# Nanobody mutations against a PTS sugar transporter subunit IIA

A histidine on a strand, flanked by a glycine-rich loop and a largely nonpolar helix face, marks this site on PTS sugar transporter subunit IIA from a Deltaproteobacteria bacterium. Every structure and binding effect described here is a computational prediction, not a measurement.

Target sequence: MKILDILKPECVITHLEATTKKDILTELSRPIAQEYKVDLDEMVSSLMNREKLGATGIGDGVAIPHGKIPGIRTIAAAVGVNAEGLKFDALDGKPCHIFFLLVAPTNSASGHLKALARAAMLLKNTALRQRMMEAPSSEEVYRVIKEYDSLLDE

Starting nanobody (VHH): QVQLVESGGGLVQAGASLRLSCAASGSISGLIPLYMGWYRQAPGKQRELVAAIRGAWGTINYADSVKGRFTISRDRAKNMVYLQMNSLKPEDTAVYYCNFIFLAPDPNIDSWGQGTQVTVSS

That histidine is the target's His66. Numbering is sequential along each chain rather than by an antibody scheme. Mutations are always in the binder, and each candidate is compared with the parent sequence, the best design so far.

## G30L/L31V/W57T/L103S

Binder Gly30 grazes target Ala117, Leu31 rests on Leu113, and Leu103 meets Ile58 and His66. Trp57 spreads across the target's Ile58, Gly59, Asp60, Val62 and Lys124. The predicted effect is strongly negative. No reliable pose emerges, plausibly because threonine and serine cannot cover the surface that tryptophan and leucine do.

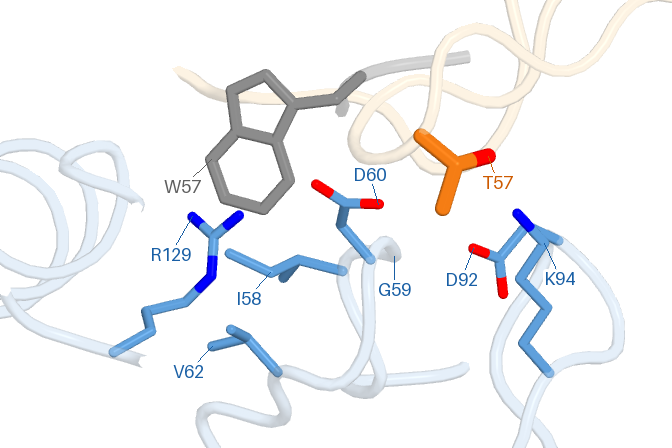
W57T, laid onto the parent's pose near target Ile58, Asp60 and Val62, with the old side chain gray, the new one orange and target residues blue. Only one of the repeated predictions is pictured each time, with dashes for its possible hydrogen bonds; the description keeps to bonds found in a majority of the models.

## L31Q/T59V

The binder's Leu31 lies against target Leu113, while Thr59 only brushes Asp92 and Lys94. Together the mutations have a negative predicted effect, and the pose becomes uncertain. Each may mismatch its surroundings, placing an amide beside a leucine or removing a hydroxyl near charges.

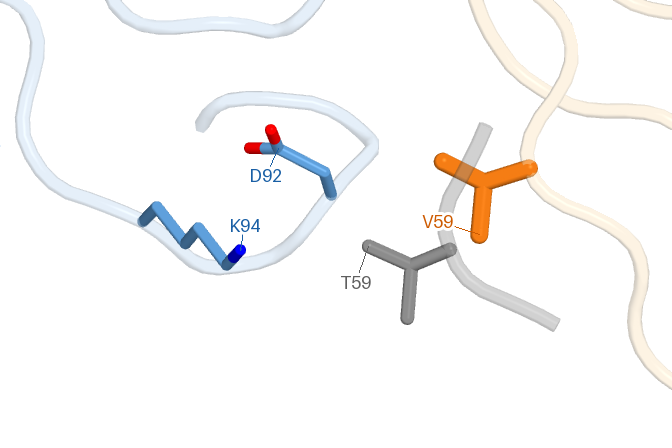
T59V beside target Asp92 and Lys94.

## P33L/P107R

Binder Pro33, in CDR1, has no steady target contact; Pro107, in CDR3, leans on target Leu53. The predicted effect is large and positive, so this becomes the parent sequence.

Leu33 still lacks a steady contact, Arg107 keeps Leu53, and Leu31 loses its packing on Leu113. Binder Asn108 gains a backbone-to-backbone hydrogen bond with Leu53. Replacing the rigid prolines may let the loops settle better, though neither mutation is tested alone.

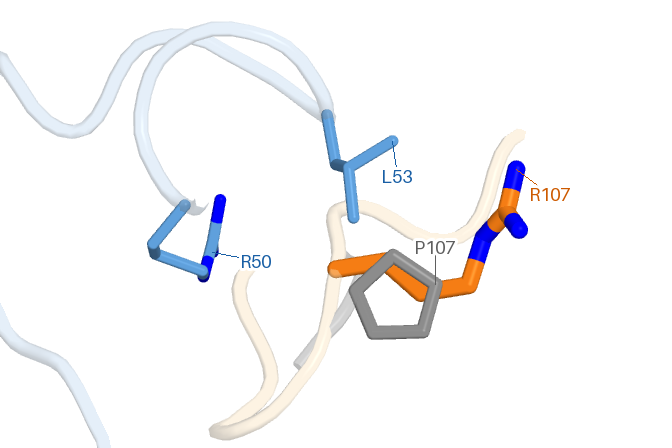
P107R with target Arg50 and Leu53.

## G55F/D106Q

Binder Gly55 sits lightly by target Ile58, Gly59 and Asp92, and Asp106 forms a salt bridge with Lys68. Here the predicted effect is sharply negative.

Neutral Gln106 cannot keep the salt bridge, and Phe55 only skims Ala120 and Lys124. Binder Ala56 loses both its packing and its backbone hydrogen bond with Ile58, suggesting that the bulky ring displaces CDR2.

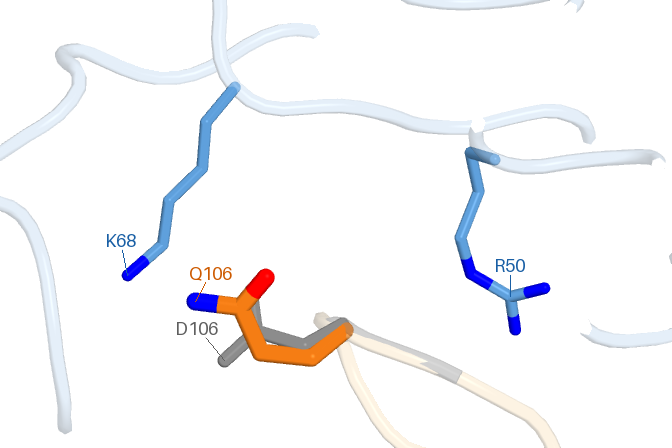
D106Q near target Arg50 and Lys68.

## S29N/L34M/G55K/P105G

Binder Ser29 grazes target Leu113, Gly55 grazes the Ile58 loop, and Leu34 contacts Ile58 and Leu91. Pro105 nestles against His112, Leu113 and Leu116, its backbone hydrogen-bonding to Arg50 and His66. A large negative effect is predicted, with no dependable pose. Glycine gives up proline's nonpolar ring and rigidity, one possible cause among these mutations.

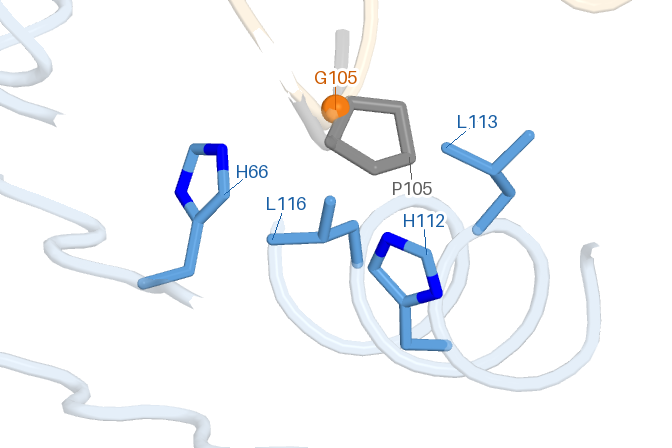
P105G by target His66, His112, Leu113 and Leu116.

## R54Y/N108Y

Binder Arg54 lies along target Leu91 and Asp92. Asn108 hydrogen-bonds to Arg50 and the backbones of Leu53 and Ala55, and touches Gly54. The predicted effect is heavily negative, and the binder cannot be placed confidently. Tyrosine is probably too large to reproduce the compact amide's bonds, and the positive charge beside Asp92 also disappears.

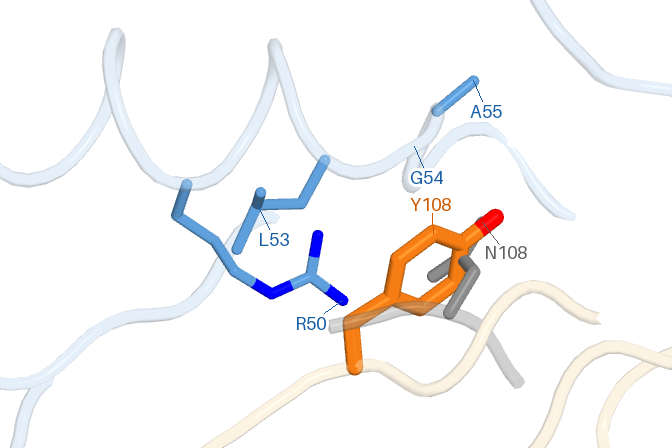
N108Y among target Arg50, Leu53, Gly54 and Ala55.

## A104S/R107P

The backbone of binder Ala104 bonds to target Arg50 and His66, while Arg107 rests on Leu53. This pair's predicted effect is negative.

Both positions keep their contacts, but Pro105 loses its backbone bonds to Arg50 and His66, as Asp106 picks one up to Arg50. The restored proline may constrain CDR3 unfavorably, although the serine could contribute.

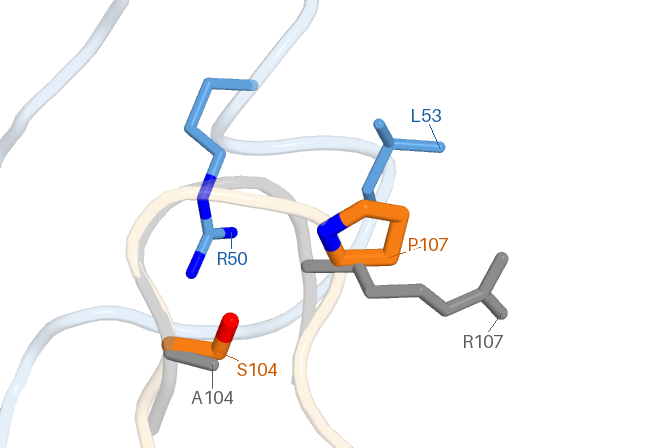
A104S and R107P, with target Arg50 and Leu53.

## G30R/R54L/L103F/N108E

Binder Gly30 brushes target Leu113 and Ala117, Arg54 meets Leu91 and Asp92, and Leu103 touches Thr56 and His66. Asn108 bonds to Arg50, Leu53 and Ala55. The prediction is a strongly negative effect, without a trustworthy pose. Glutamate's side chain cannot donate a hydrogen bond as asparagine's can, and phenylalanine may crowd His66.

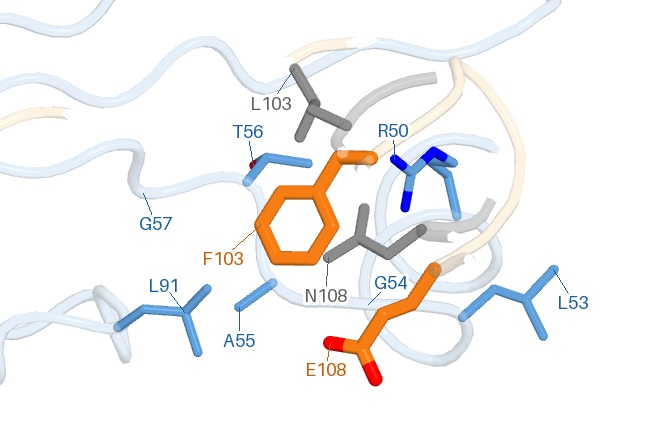
N108E and L103F, laid onto the parent's pose near target Arg50, Leu53, Ala55 and Thr56.

## L34F/R54Q

Binder Leu34 and Arg54 share target Leu91, with Leu34 also reaching Ile58 and Arg54 reaching Asp92. The predicted effect is negative by a wide margin.

The pose shifts: Phe34 finds no steady partner and Gln54 merely grazes Ile58. Binder Leu33 moves onto Ile58 and Leu116, but Ala56 lets go of Ile58, and Leu103 of His66. The ring may not fit leucine's space, or the lost charge may loosen CDR2.

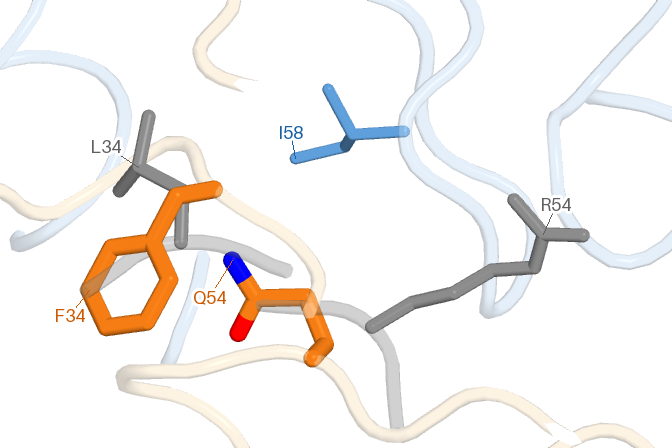
R54Q and L34F near target Ile58, with the parent laid onto the new pose.

## G30D/P105L

Binder Gly30 hovers by target Leu113 and Ala117; Pro105 fits against His112, Leu113 and Leu116. These mutations carry a negative predicted effect.

Asp30 now touches Leu113. Leu105 retains the backbone bonds but trades Leu116 for Ala109, leaving Leu116 to binder Leu103. A charge against nonpolar surface, or the loss of proline's stiffness, could be responsible.

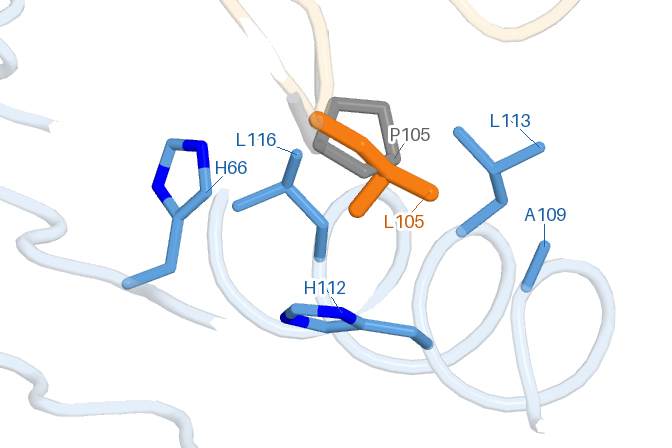
P105L near target Ala109, His112, Leu113 and Leu116.

## G30Q/Y35F/I101F/P105L

Binder Tyr35 and Ile101 each graze target Leu91, Gly30 grazes Leu113 and Ala117, and Pro105 sits on the His112 helix. The predicted effect is severely negative.

Gln30 reaches Leu113, Phe101 meets Leu91, Phe35 has no steady contact, and Leu105 again swaps Leu116 for Ala109. Binder Arg107 leaves Leu53. The contacts do not readily explain so large a decline.

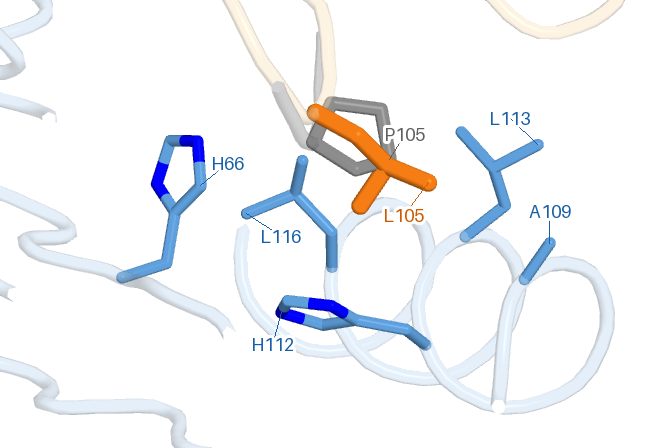
P105L beside target His66, Ala109, Leu113 and Leu116.

## Y35F/M36T/F102Y/A104S

Binder Tyr35 brushes target Leu91, Met36 and Phe102 have no steady target contact, and Ala104 bonds through its backbone to Arg50 and His66. The predicted effect is positive, and these mutations join the parent sequence.

Contacts at the mutated positions are unchanged. Binder Ile101 now settles on Leu91, while Pro105 loses its bond to His66. Subtle repacking within the nanobody may help, but the contacts offer no clear explanation.

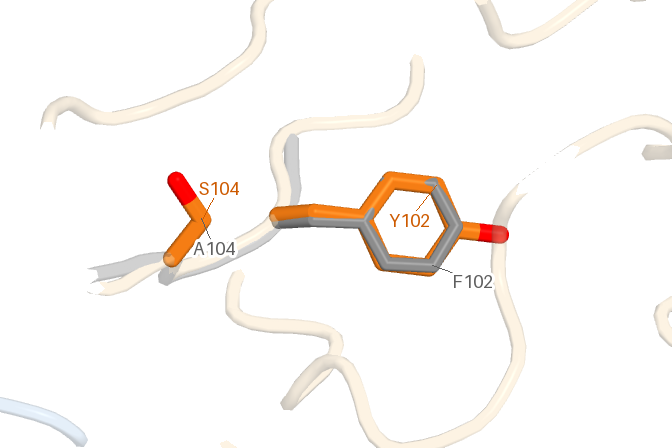
A104S and F102Y, with no target residue close enough to be drawn.

## R54G/R107Y

Binder Arg54 adjoins target Asp92, and Arg107 lies on Leu53. A large negative effect is predicted.

Tyr107 keeps Leu53, whereas Gly54 has no steady contact. Every candidate replacing Arg54 has fared much worse, suggesting that its length and charge suit Asp92, though each carries other mutations too.

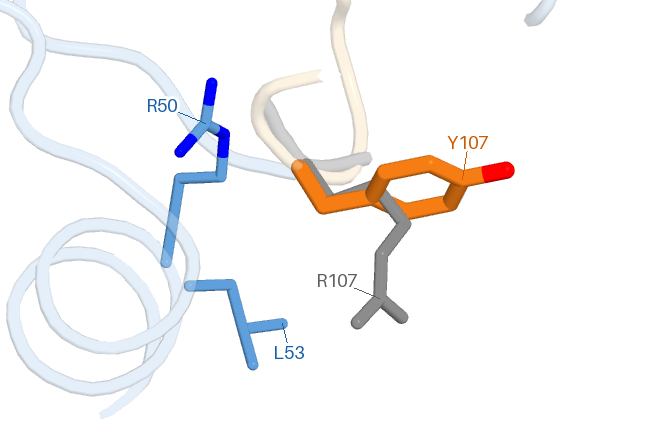
R107Y next to target Arg50 and Leu53.

## I32V/S104Q

Binder Ile32 spans target Leu116 and Ala120, and Ser104 makes the backbone bonds to Arg50 and His66. The predicted effect comes out negative.

Gln104 preserves those bonds, but the shorter Val32 reaches only Ala120. Binder Ala56 and Ile101 stop packing on Ile58 and Leu91 respectively, while Leu31 regains Leu113. Thinner nonpolar coverage is a likely cost.

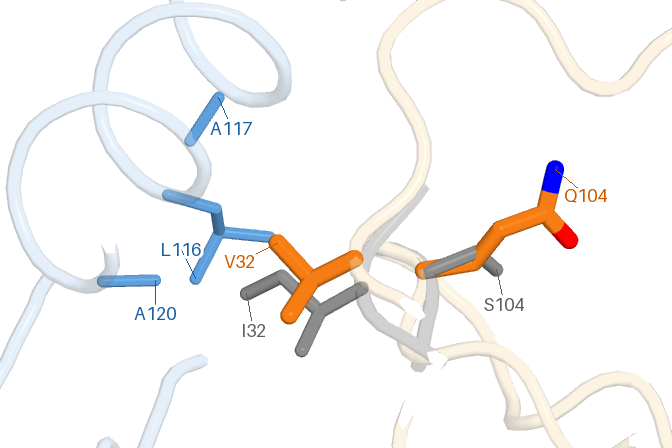
S104Q and I32V, with target Leu116, Ala117 and Ala120.

## P105S/D106E

Binder Pro105 covers target His112, Leu113 and Leu116, and Asp106 pairs with Lys68. For this candidate the predicted effect is negative.

Glu106 maintains the salt bridge. Ser105 hydrogen-bonds to His112 but abandons both leucines, apparently a poor exchange. Proline's shape and rigidity may explain why no candidate replacing it has improved on its parent.

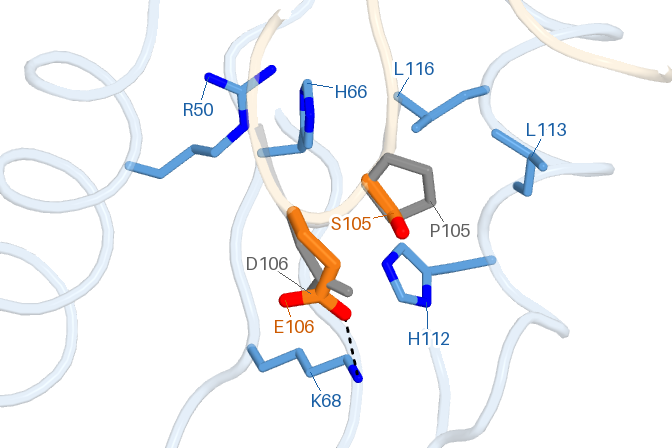
P105S and D106E near target Lys68, His112, Leu113 and Leu116.

## L31Y/L34N/G55S/L103Y

Binder Leu31 grazes target Leu113, and Gly55 grazes Ile58 and Gly59. Leu34 contacts Ile58 and Leu91, while Leu103 contacts Thr56 and His66. The predicted effect is strongly negative.

Tyr31 stays peripheral, Asn34 puts a polar group against leucine's nonpolar partners, and Tyr103 meets Ile58, His66 and Leu116. Ser55 bonds to Asp60, yet Ala56 loses its hold on Ile58, as it does with G55F. Position 55 may tolerate a side chain poorly.

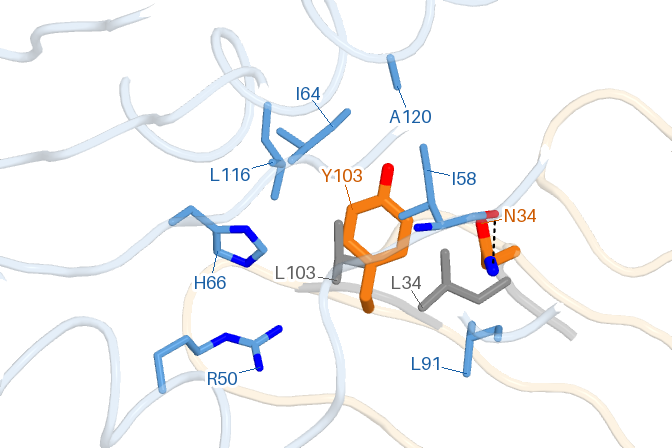
L103Y and L34N among target Ile58, His66, Leu91 and Leu116.

## What this target wants from a binder

The best design carries P33L/Y35F/M36T/F102Y/A104S/P107R. Its modelled interface is confident, and its predicted effect relative to the start is large and positive.

Final sequence: QVQLVESGGGLVQAGASLRLSCAASGSISGLILLFTGWYRQAPGKQRELVAAIRGAWGTINYADSVKGRFTISRDRAKNMVYLQMNSLKPEDTAVYYCNFIYLSPDRNIDSWGQGTQVTVSS

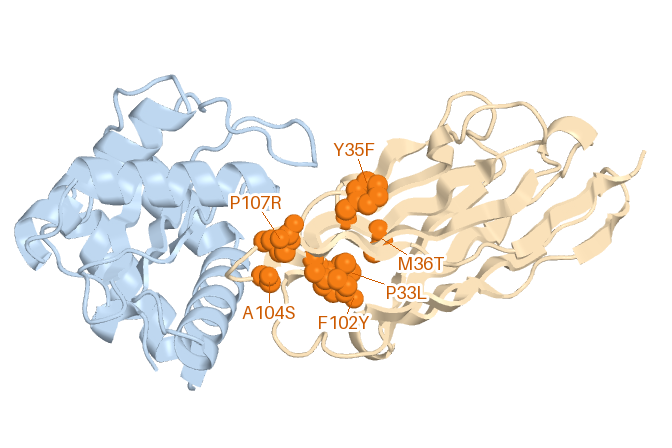
The final complex, with the target pale blue, the binder pale orange and side chains that differ from the start as orange spheres.

The predictions favor nonpolar side chains on the target's nonpolar patches: binder Ile32 on Leu116 and Ala120, Leu34 on Ile58 and Leu91, Ile101 on Leu91, and Leu103 by His66. Trp57 supplies a broad ring reaching from the Ile58 loop to the Lys124 helix. Binder Gly55 appears to leave room for Ala56's backbone bond to Ile58.

In CDR3, they favor a small residue at 104 with its backbone bonded to target Arg50 and His66, proline at 105 against the His112 helix, arginine at 107 on Leu53, and a compact amide at 108 for Arg50 and Ala55. Charges are best kept complementary, with binder Asp106 at Lys68 and Arg54 at Asp92.

Since mutations always arrive in groups, these preferences are inferences. The predictions argue against new aromatic rings at binder positions 34, 55, 103 and 108, against polar replacements on nonpolar patches, and against adding contacts at the expense of the backbone bond to target Ile58.